Designing a nanobody against an exo-alpha-sialidase

How do you cover a greasy patch of protein without stranding the charges and backbone groups around it? That was the problem posed by this site on an exo-alpha-sialidase from Actinomycetota, where valine-rich strands sit among acidic residues. Every structure and change in binding described here came from a model's prediction of the interface, and none was measured.

The target, possibly a single domain of the enzyme: MTRAFVGCDLGTVEIDLDDEEVVAVVDEPLERSPPPTVDLPLVVAADAHGSTVVAVVDRRPPLVVSHDGGATWREAGAGLPRGVDVAISPDHPDLVLFATEERLHLSRDGGRFWHALAVELPGIAAVSFVA

The starting nanobody: QVQLVESGGGLVQVGGSLRLSCVVSGSDIDLKFMGWYRQAPGKRREMVADIFMGDYTSYAGSVKGRFTISRDNAKKTSYLQMNNVKPEDTGVYYCRLIDGSRYWGQGTQVTVSS

Co-folded model of the target and the binder:
């Protein structure tokens, strides 16, 4: 069972990614580890696992992905709106969660294809696979 | 013991309206985190609407603008107002409460006919 945590105006919302359902809401801010440093312009947020780096950029498409530790990059998330954060699951690195201010988008294939979760949350500022 | 009982389901014509109710019983229950979910035959259960603290609401895209979730804390009841229903709204509708744990009702059938 894979859980994700969303920091937003409601506090921290816990989501079961197998069922894509809210399972808890607590009135505490989400604590985040410092993101990796990414040598690209307009970076809003980033996460890394092994040689894979995913970055949110303040343009469209809003995502770039590297599989060689940041040496080369491909655009990702065509058609998605501008984002605020991204996280890679440490236990299942093909799971990547991308957040806009009110929506969550999940990839199950390392950032190639994305779908939106049904729930909308107010003022999303952070996502994580670690509480 | 927390129990959730849905009511108000039944047969409704396309374009019609229906109001579902979910009464929550048990001591010291907090209705901050209520929701409505549905399941059509052969499909996974899907979120329809959630209501959170401060009356913040969230809706599935397929029902936005047609359905409204609300709650009445004094009556310990959550409501789903279904307007302009479509055949794809047919399914079993479940209410869900989160109060430390997730609690589910037994469901109420909604059938949309032309």
């Amino acid at each position: 069972m894979t859980r994700a945590f969303v920091g937003c105006d409601l506090g921290t919302v816990e989501i079961d990614l197998d069922d894509e359902e809210v399972v808890a809401v607590v009135d505490e801010p989400l604590e985040r580890s410092p993101p990796p440093t990414v040598d690209l312009p307009l970076v809003v947020a980033a996460d890394a696992h092994g040689s894979t780096v995913v970055a949110v950029v303040d343009r469209r498409p809003p995502l770039v992905v590297s599989h060689d530790g940041g040496a080369t990059w491909r655009e990702a998330g065509a058609g998605l709106p501008r984002g605020v954060d991204v996280a890679i699951s440490p236990d299942h690195p093909d799971l990547v969660l991308f957040a806009t201010e009110e929506r969550l988008h999940l990839s199950r294939d390392g950032g190639r294809f994305w779908h939106a979760l049904a729930v909308e949350l107010p003022g999303i500022a952070a996502v994580s696979f670690v509480a | 013991q927390v129990q959730l009982v849905e009511s108000g389901g039944g047969l409704v014509q396309v374009g019609g309206s229906l109001r579902l109710s979910c009464v929550v019983s048990g001591s010291d229950i907090d209705l901050k985190f209520m929701g409505w979910y549905r399941q059509a035959p052969g499909k996974r259960r899907e979120m329809v609407a959630d209501i959170f603290m401060g009356d913040y609401t969230s809706y599935a895209g397929s029902v936005k603008g047609r359905f409204t979730i609300s709650r009445d804390n004094a009556k310990k009841t959550s409501y789903l107002q279904m307007n302009n229903v479509k055949p794809e709204d047919t399914g079993v509708y479940y209410c869900r409460l989160i109060d430390g744990s997730r609690y589910w009702g037994q469901g109420t059938q909604v059938t949309v006919s032309s």

Numbering runs sequentially along each chain and follows no antibody scheme. All mutations were in the nanobody, and each step was built on and compared with the current lead, the best design so far.

Step 1 changed tyrosine 56 to arginine in CDR2. The starting design had no reliable placement on the target, so the tyrosine's partners were unknown. The mutation was predicted to be harmful and was dropped. The variant could not be placed reliably either, leaving no contacts to explain why.

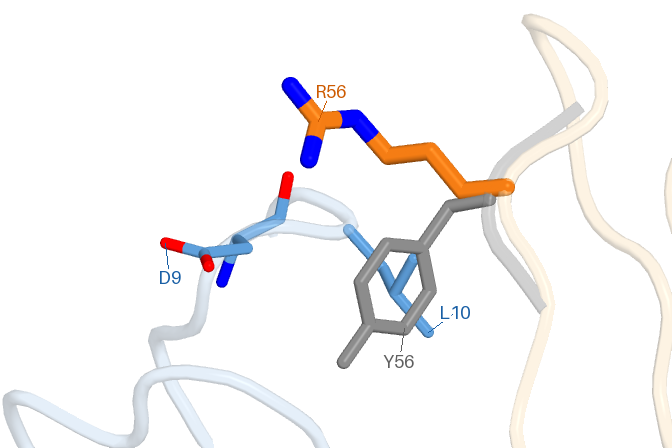
Tyrosine 56 to arginine, overlaid on the new pose, with the old side chain gray, the new one orange, and target Asp9 and Leu10 blue. Here and below, any dashes link polar atoms that lie close in one sampled model; a bond that most other predictions lack is treated as absent in the text.

Step 2 changed phenylalanine 33 to leucine in CDR1, again with no dependable contacts to start from. It ranked better and became the current lead. The nanobody now settled into a defined position, with Leu33 against target Val22. A smaller hydrophobic side chain probably fitted against this strand more easily than a ring.

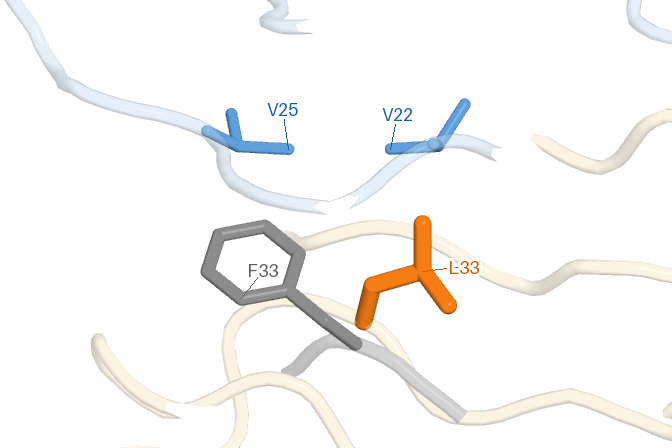
Phenylalanine 33 to leucine, with target Val22 and Val25.

Step 3 changed serine 58 to leucine in CDR2. The serine had rested against target Glu120 and hydrogen-bonded to its backbone. The mutation was expected to help, and it joined Leu33 in the current lead. Leu58 still touched Glu120, without the hydrogen bond, and binder Lys32 gained a salt bridge to target Asp27. Meanwhile, binder Arg44 lost its hydrogen bond to the target's Asp18 backbone, Arg45 its salt bridge to target Glu21, and Met47 its contact with target Ala118. The benefit may have come from the interface resettling as a whole.

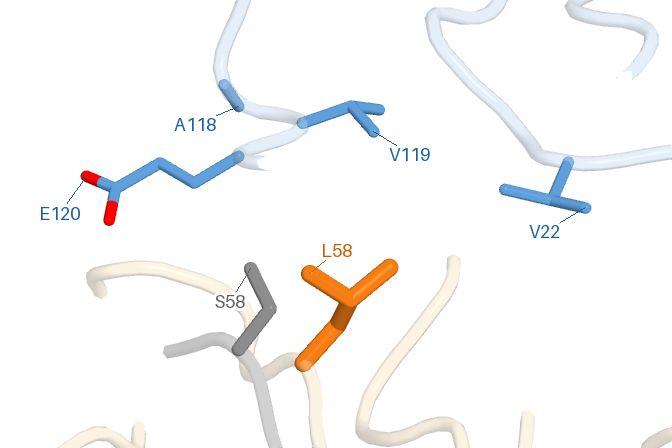
Serine 58 to leucine, with target Val22, Ala118, Val119 and Glu120.

Step 4 combined leucine 33 to isoleucine, tyrosine 56 to aspartate and, in CDR3, arginine 102 to glutamine. Leu33 had touched target Val22. Tyr56 had lain against target Leu10, Glu120, Leu121 and Pro122 and hydrogen-bonded to the Glu120 backbone, while Arg102 had touched target Val23, near the like charge of target Arg3. The variant ranked far worse and had no reliable placement. An aspartate beside Glu120 was a plausible culprit, but the three effects could not be separated.

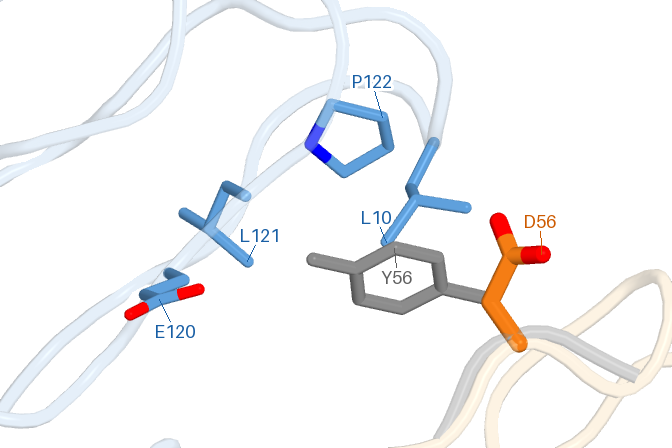
Tyrosine 56 to aspartate, overlaid on the earlier pose, with target Leu10, Glu120, Leu121 and Pro122.

Step 5 changed tyrosine 56 to phenylalanine, removing only the hydroxyl from the ring that lay along the target's Glu120 loop. This was predicted to be strongly deleterious. No convincing binding arrangement remained, which suggested that the hydrogen bond to the target backbone helped fix the nanobody in place.

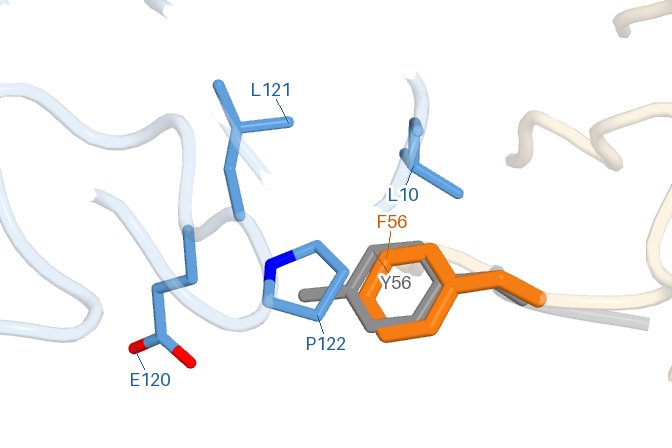
Tyrosine 56 to phenylalanine, with target Leu10, Glu120, Leu121 and Pro122.

Step 6 changed leucine 33 to tyrosine, at the contact with target Val22. It was expected to hurt badly, and the nanobody's position became uncertain. Both aromatic residues seen here had now fared worse than leucine, consistent with too little room for a ring.

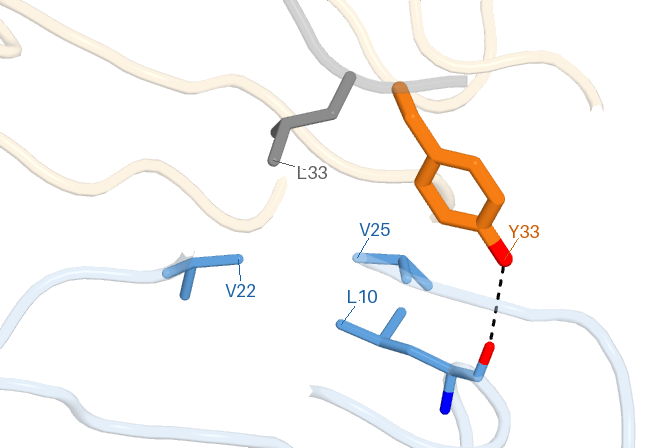
Leucine 33 to tyrosine, with target Leu10, Val22 and Val25.

Step 7 combined phenylalanine 52 to serine, tyrosine 56 to phenylalanine and isoleucine 98 to valine. Phe52 in CDR2 had covered target Leu10, Val22 and Val25, Tyr56 had held the Glu120 loop, and Ile98 in CDR3 had met target Val23 and Ala24. The set ranked far worse, with no trustworthy pose. Phe56 alone had already done as much, so the cost of shrinking the other two residues stayed unknown.

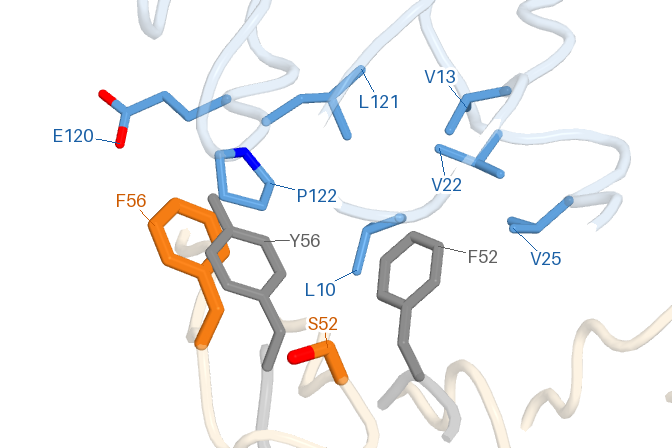
Tyrosine 56 to phenylalanine and phenylalanine 52 to serine, with target residues including Leu10, Val22, Val25 and Glu120.

Step 8 changed tyrosine 56 to alanine, cutting back the side chain that reached target Leu10 and the Glu120 loop. It was predicted to be very harmful, and the complex was no longer well defined. A methyl group presumably replaced neither the ring's packing nor its hydrogen bond.

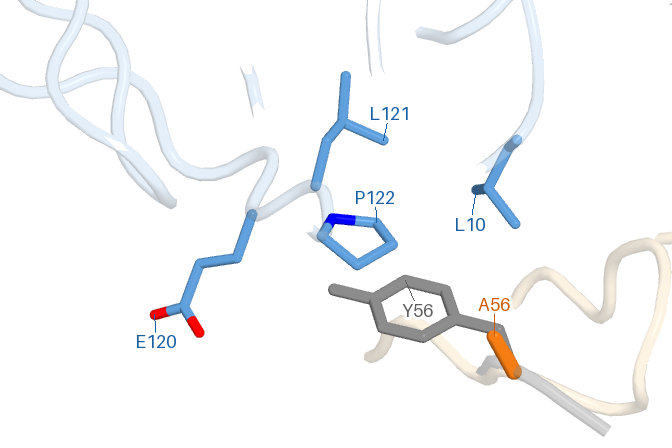
Tyrosine 56 to alanine, overlaid on the earlier pose, with target Leu10, Glu120, Leu121 and Pro122.

Step 9 changed tyrosine 56 to leucine, offering the same target residues a sizeable aliphatic group. It ranked far worse and could not be placed with confidence. As with phenylalanine, hydrophobic bulk alone seemed insufficient.

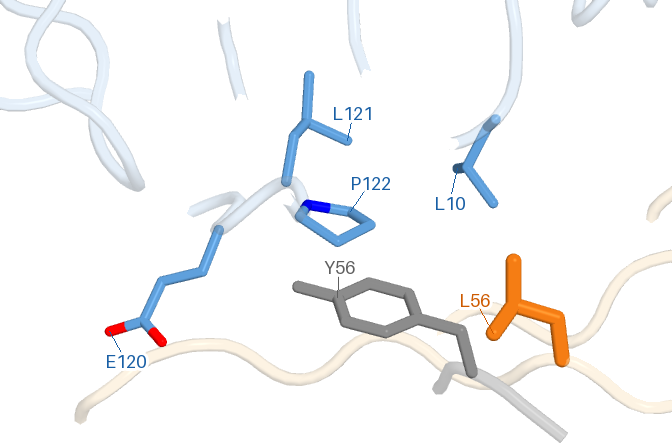
Tyrosine 56 to leucine, with target Leu10, Glu120, Leu121 and Pro122.

Step 10 combined methionine 53 to arginine in CDR2 with isoleucine 98 to tyrosine and aspartate 99 to serine in CDR3. Only Ile98 had made steady contact, with target Val23 and Ala24. The set was predicted to be strongly beneficial, and all three mutations entered the current lead. Arg53 formed a salt bridge with target Asp27, Tyr98 lay over target Ala24 and Val25, and Ser99 had no consistent partner. Framework Met47 also gained packing against target Glu21 and a hydrogen bond to it through its own backbone. Charge pairing, a broader side chain on the strand and less negative charge facing an acidic target could all have contributed, though none was tested alone.

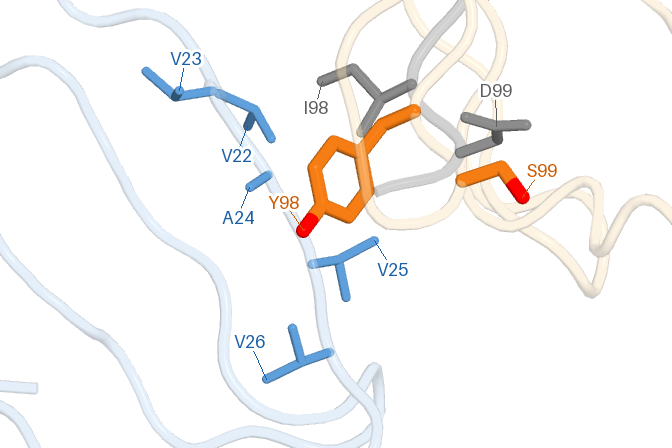
Isoleucine 98 to tyrosine and aspartate 99 to serine, with target Val22 through Val26.

Step 11 changed tyrosine 56 to lysine. In the current lead, the tyrosine touched target Leu10 and Pro122 and retained its bond to the Glu120 backbone. The mutation was expected to hurt severely, and it left no dependable pose. A positive charge near Glu120 was apparently no substitute for a hydroxyl held on a rigid ring.

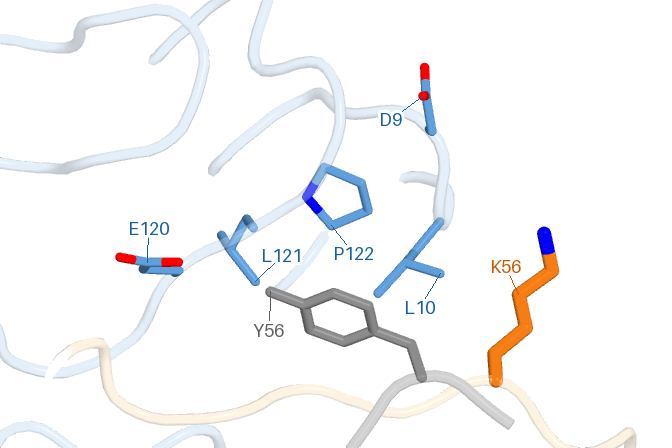
Tyrosine 56 to lysine, with target Asp9, Leu10, Glu120, Leu121 and Pro122.

Step 12 combined leucine 33 to glutamine, arginine 53 to phenylalanine and arginine 102 to leucine. Leu33 by then only grazed target Val22 and Val25, Arg53 paired with target Asp27, and Arg102 lay on target Val23 near Arg3. The variant ranked far worse, and its placement was uncertain. Losing the salt bridge and putting a polar group beside the valines may have outweighed any relief of charge repulsion.

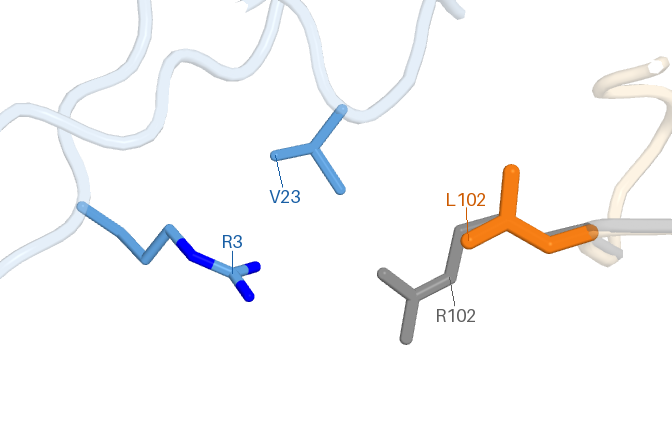
Arginine 102 to leucine, overlaid on the earlier pose, with target Arg3 and Val23.

Step 13 changed glycine 100 to arginine, at a CDR3 position with no lasting target contact. It was predicted to be neutral and was not kept. The arginine found no partner either, which probably explained the indifference. Binder Lys32 lost its salt bridge to target Asp27 at no evident net cost.

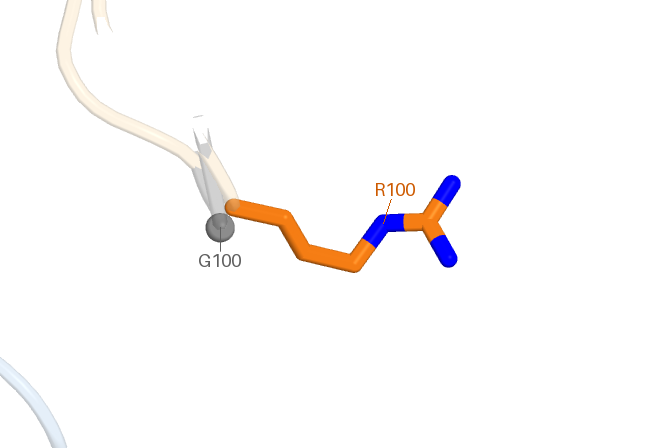
Glycine 100 to arginine, with no target residue near enough to draw.

Step 14 combined lysine 32 to tyrosine, tyrosine 56 to arginine and arginine 96 to leucine. Lys32 in CDR1 had paired with target Asp27, while Tyr56 and CDR3's Arg96 had hydrogen-bonded to the target backbone at Glu120 and Val22, respectively. The set was predicted to be highly deleterious, and no reliable arrangement emerged. Three polar links had been removed together, although losing Tyr56 might have been enough.

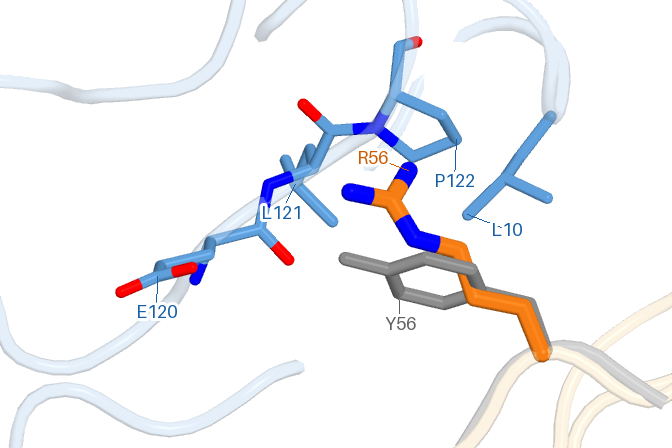
Tyrosine 56 to arginine, overlaid on the earlier pose, with target Leu10, Glu120, Leu121 and Pro122.

Step 15 combined phenylalanine 52 to aspartate, tyrosine 56 to glutamine and arginine 96 to glutamine. Phe52 had covered target Leu10, Val22 and Val25, and the other two had supplied those same backbone bonds. The variant ranked far worse. It adopted a different pose, with Asp52 against target Ala24 and Val25 and hydrogen-bonded to the Val25 backbone. Gln56 only brushed target Val25, and Gln96 target Leu10. These contacts seemed a poor exchange for the lost packing and hydrogen bonds.

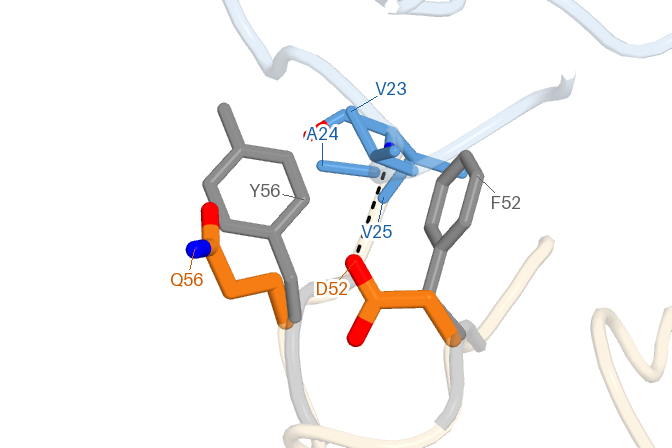
Phenylalanine 52 to aspartate and tyrosine 56 to glutamine, overlaid on the new pose, with target Val23, Ala24 and Val25.

The best design was the one from step 10, carrying Leu33, Arg53, Leu58, Tyr98 and Ser99. It ranked far better than the start and had a confidently predicted interface.

Its sequence: QVQLVESGGGLVQVGGSLRLSCVVSGSDIDLKLMGWYRQAPGKRREMVADIFRGDYTLYAGSVKGRFTISRDNAKKTSYLQMNNVKPEDTGVYYCRLYSGSRYWGQGTQVTVSS

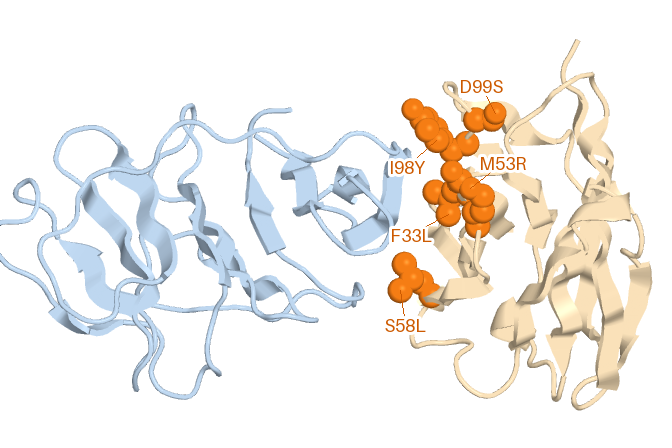
The whole final complex, with the target pale blue, the binder pale orange and the side chains that differ from the start as orange spheres.

Above all, the predictions favored tyrosine at binder position 56, packing on target Leu10 and Pro122 and hydrogen-bonding to the Glu120 backbone. They also preferred leucine at 33, beside the target's valines, and leucine over serine at 58. Aromatic Phe52 and Tyr98 covered the hydrophobic patch, basic Lys32 and Arg53 met target Asp27, and Arg96 bonded to the target's Val22 backbone, though these positions were only varied in combination. Framework Tyr37 and Met47 engaged target Glu21, and Arg44 paired with target Asp19, but none was mutated. The changes to avoid were any replacement of Tyr56, even by phenylalanine, an aromatic ring at 33 and, less certainly, a small polar or acidic residue at 52.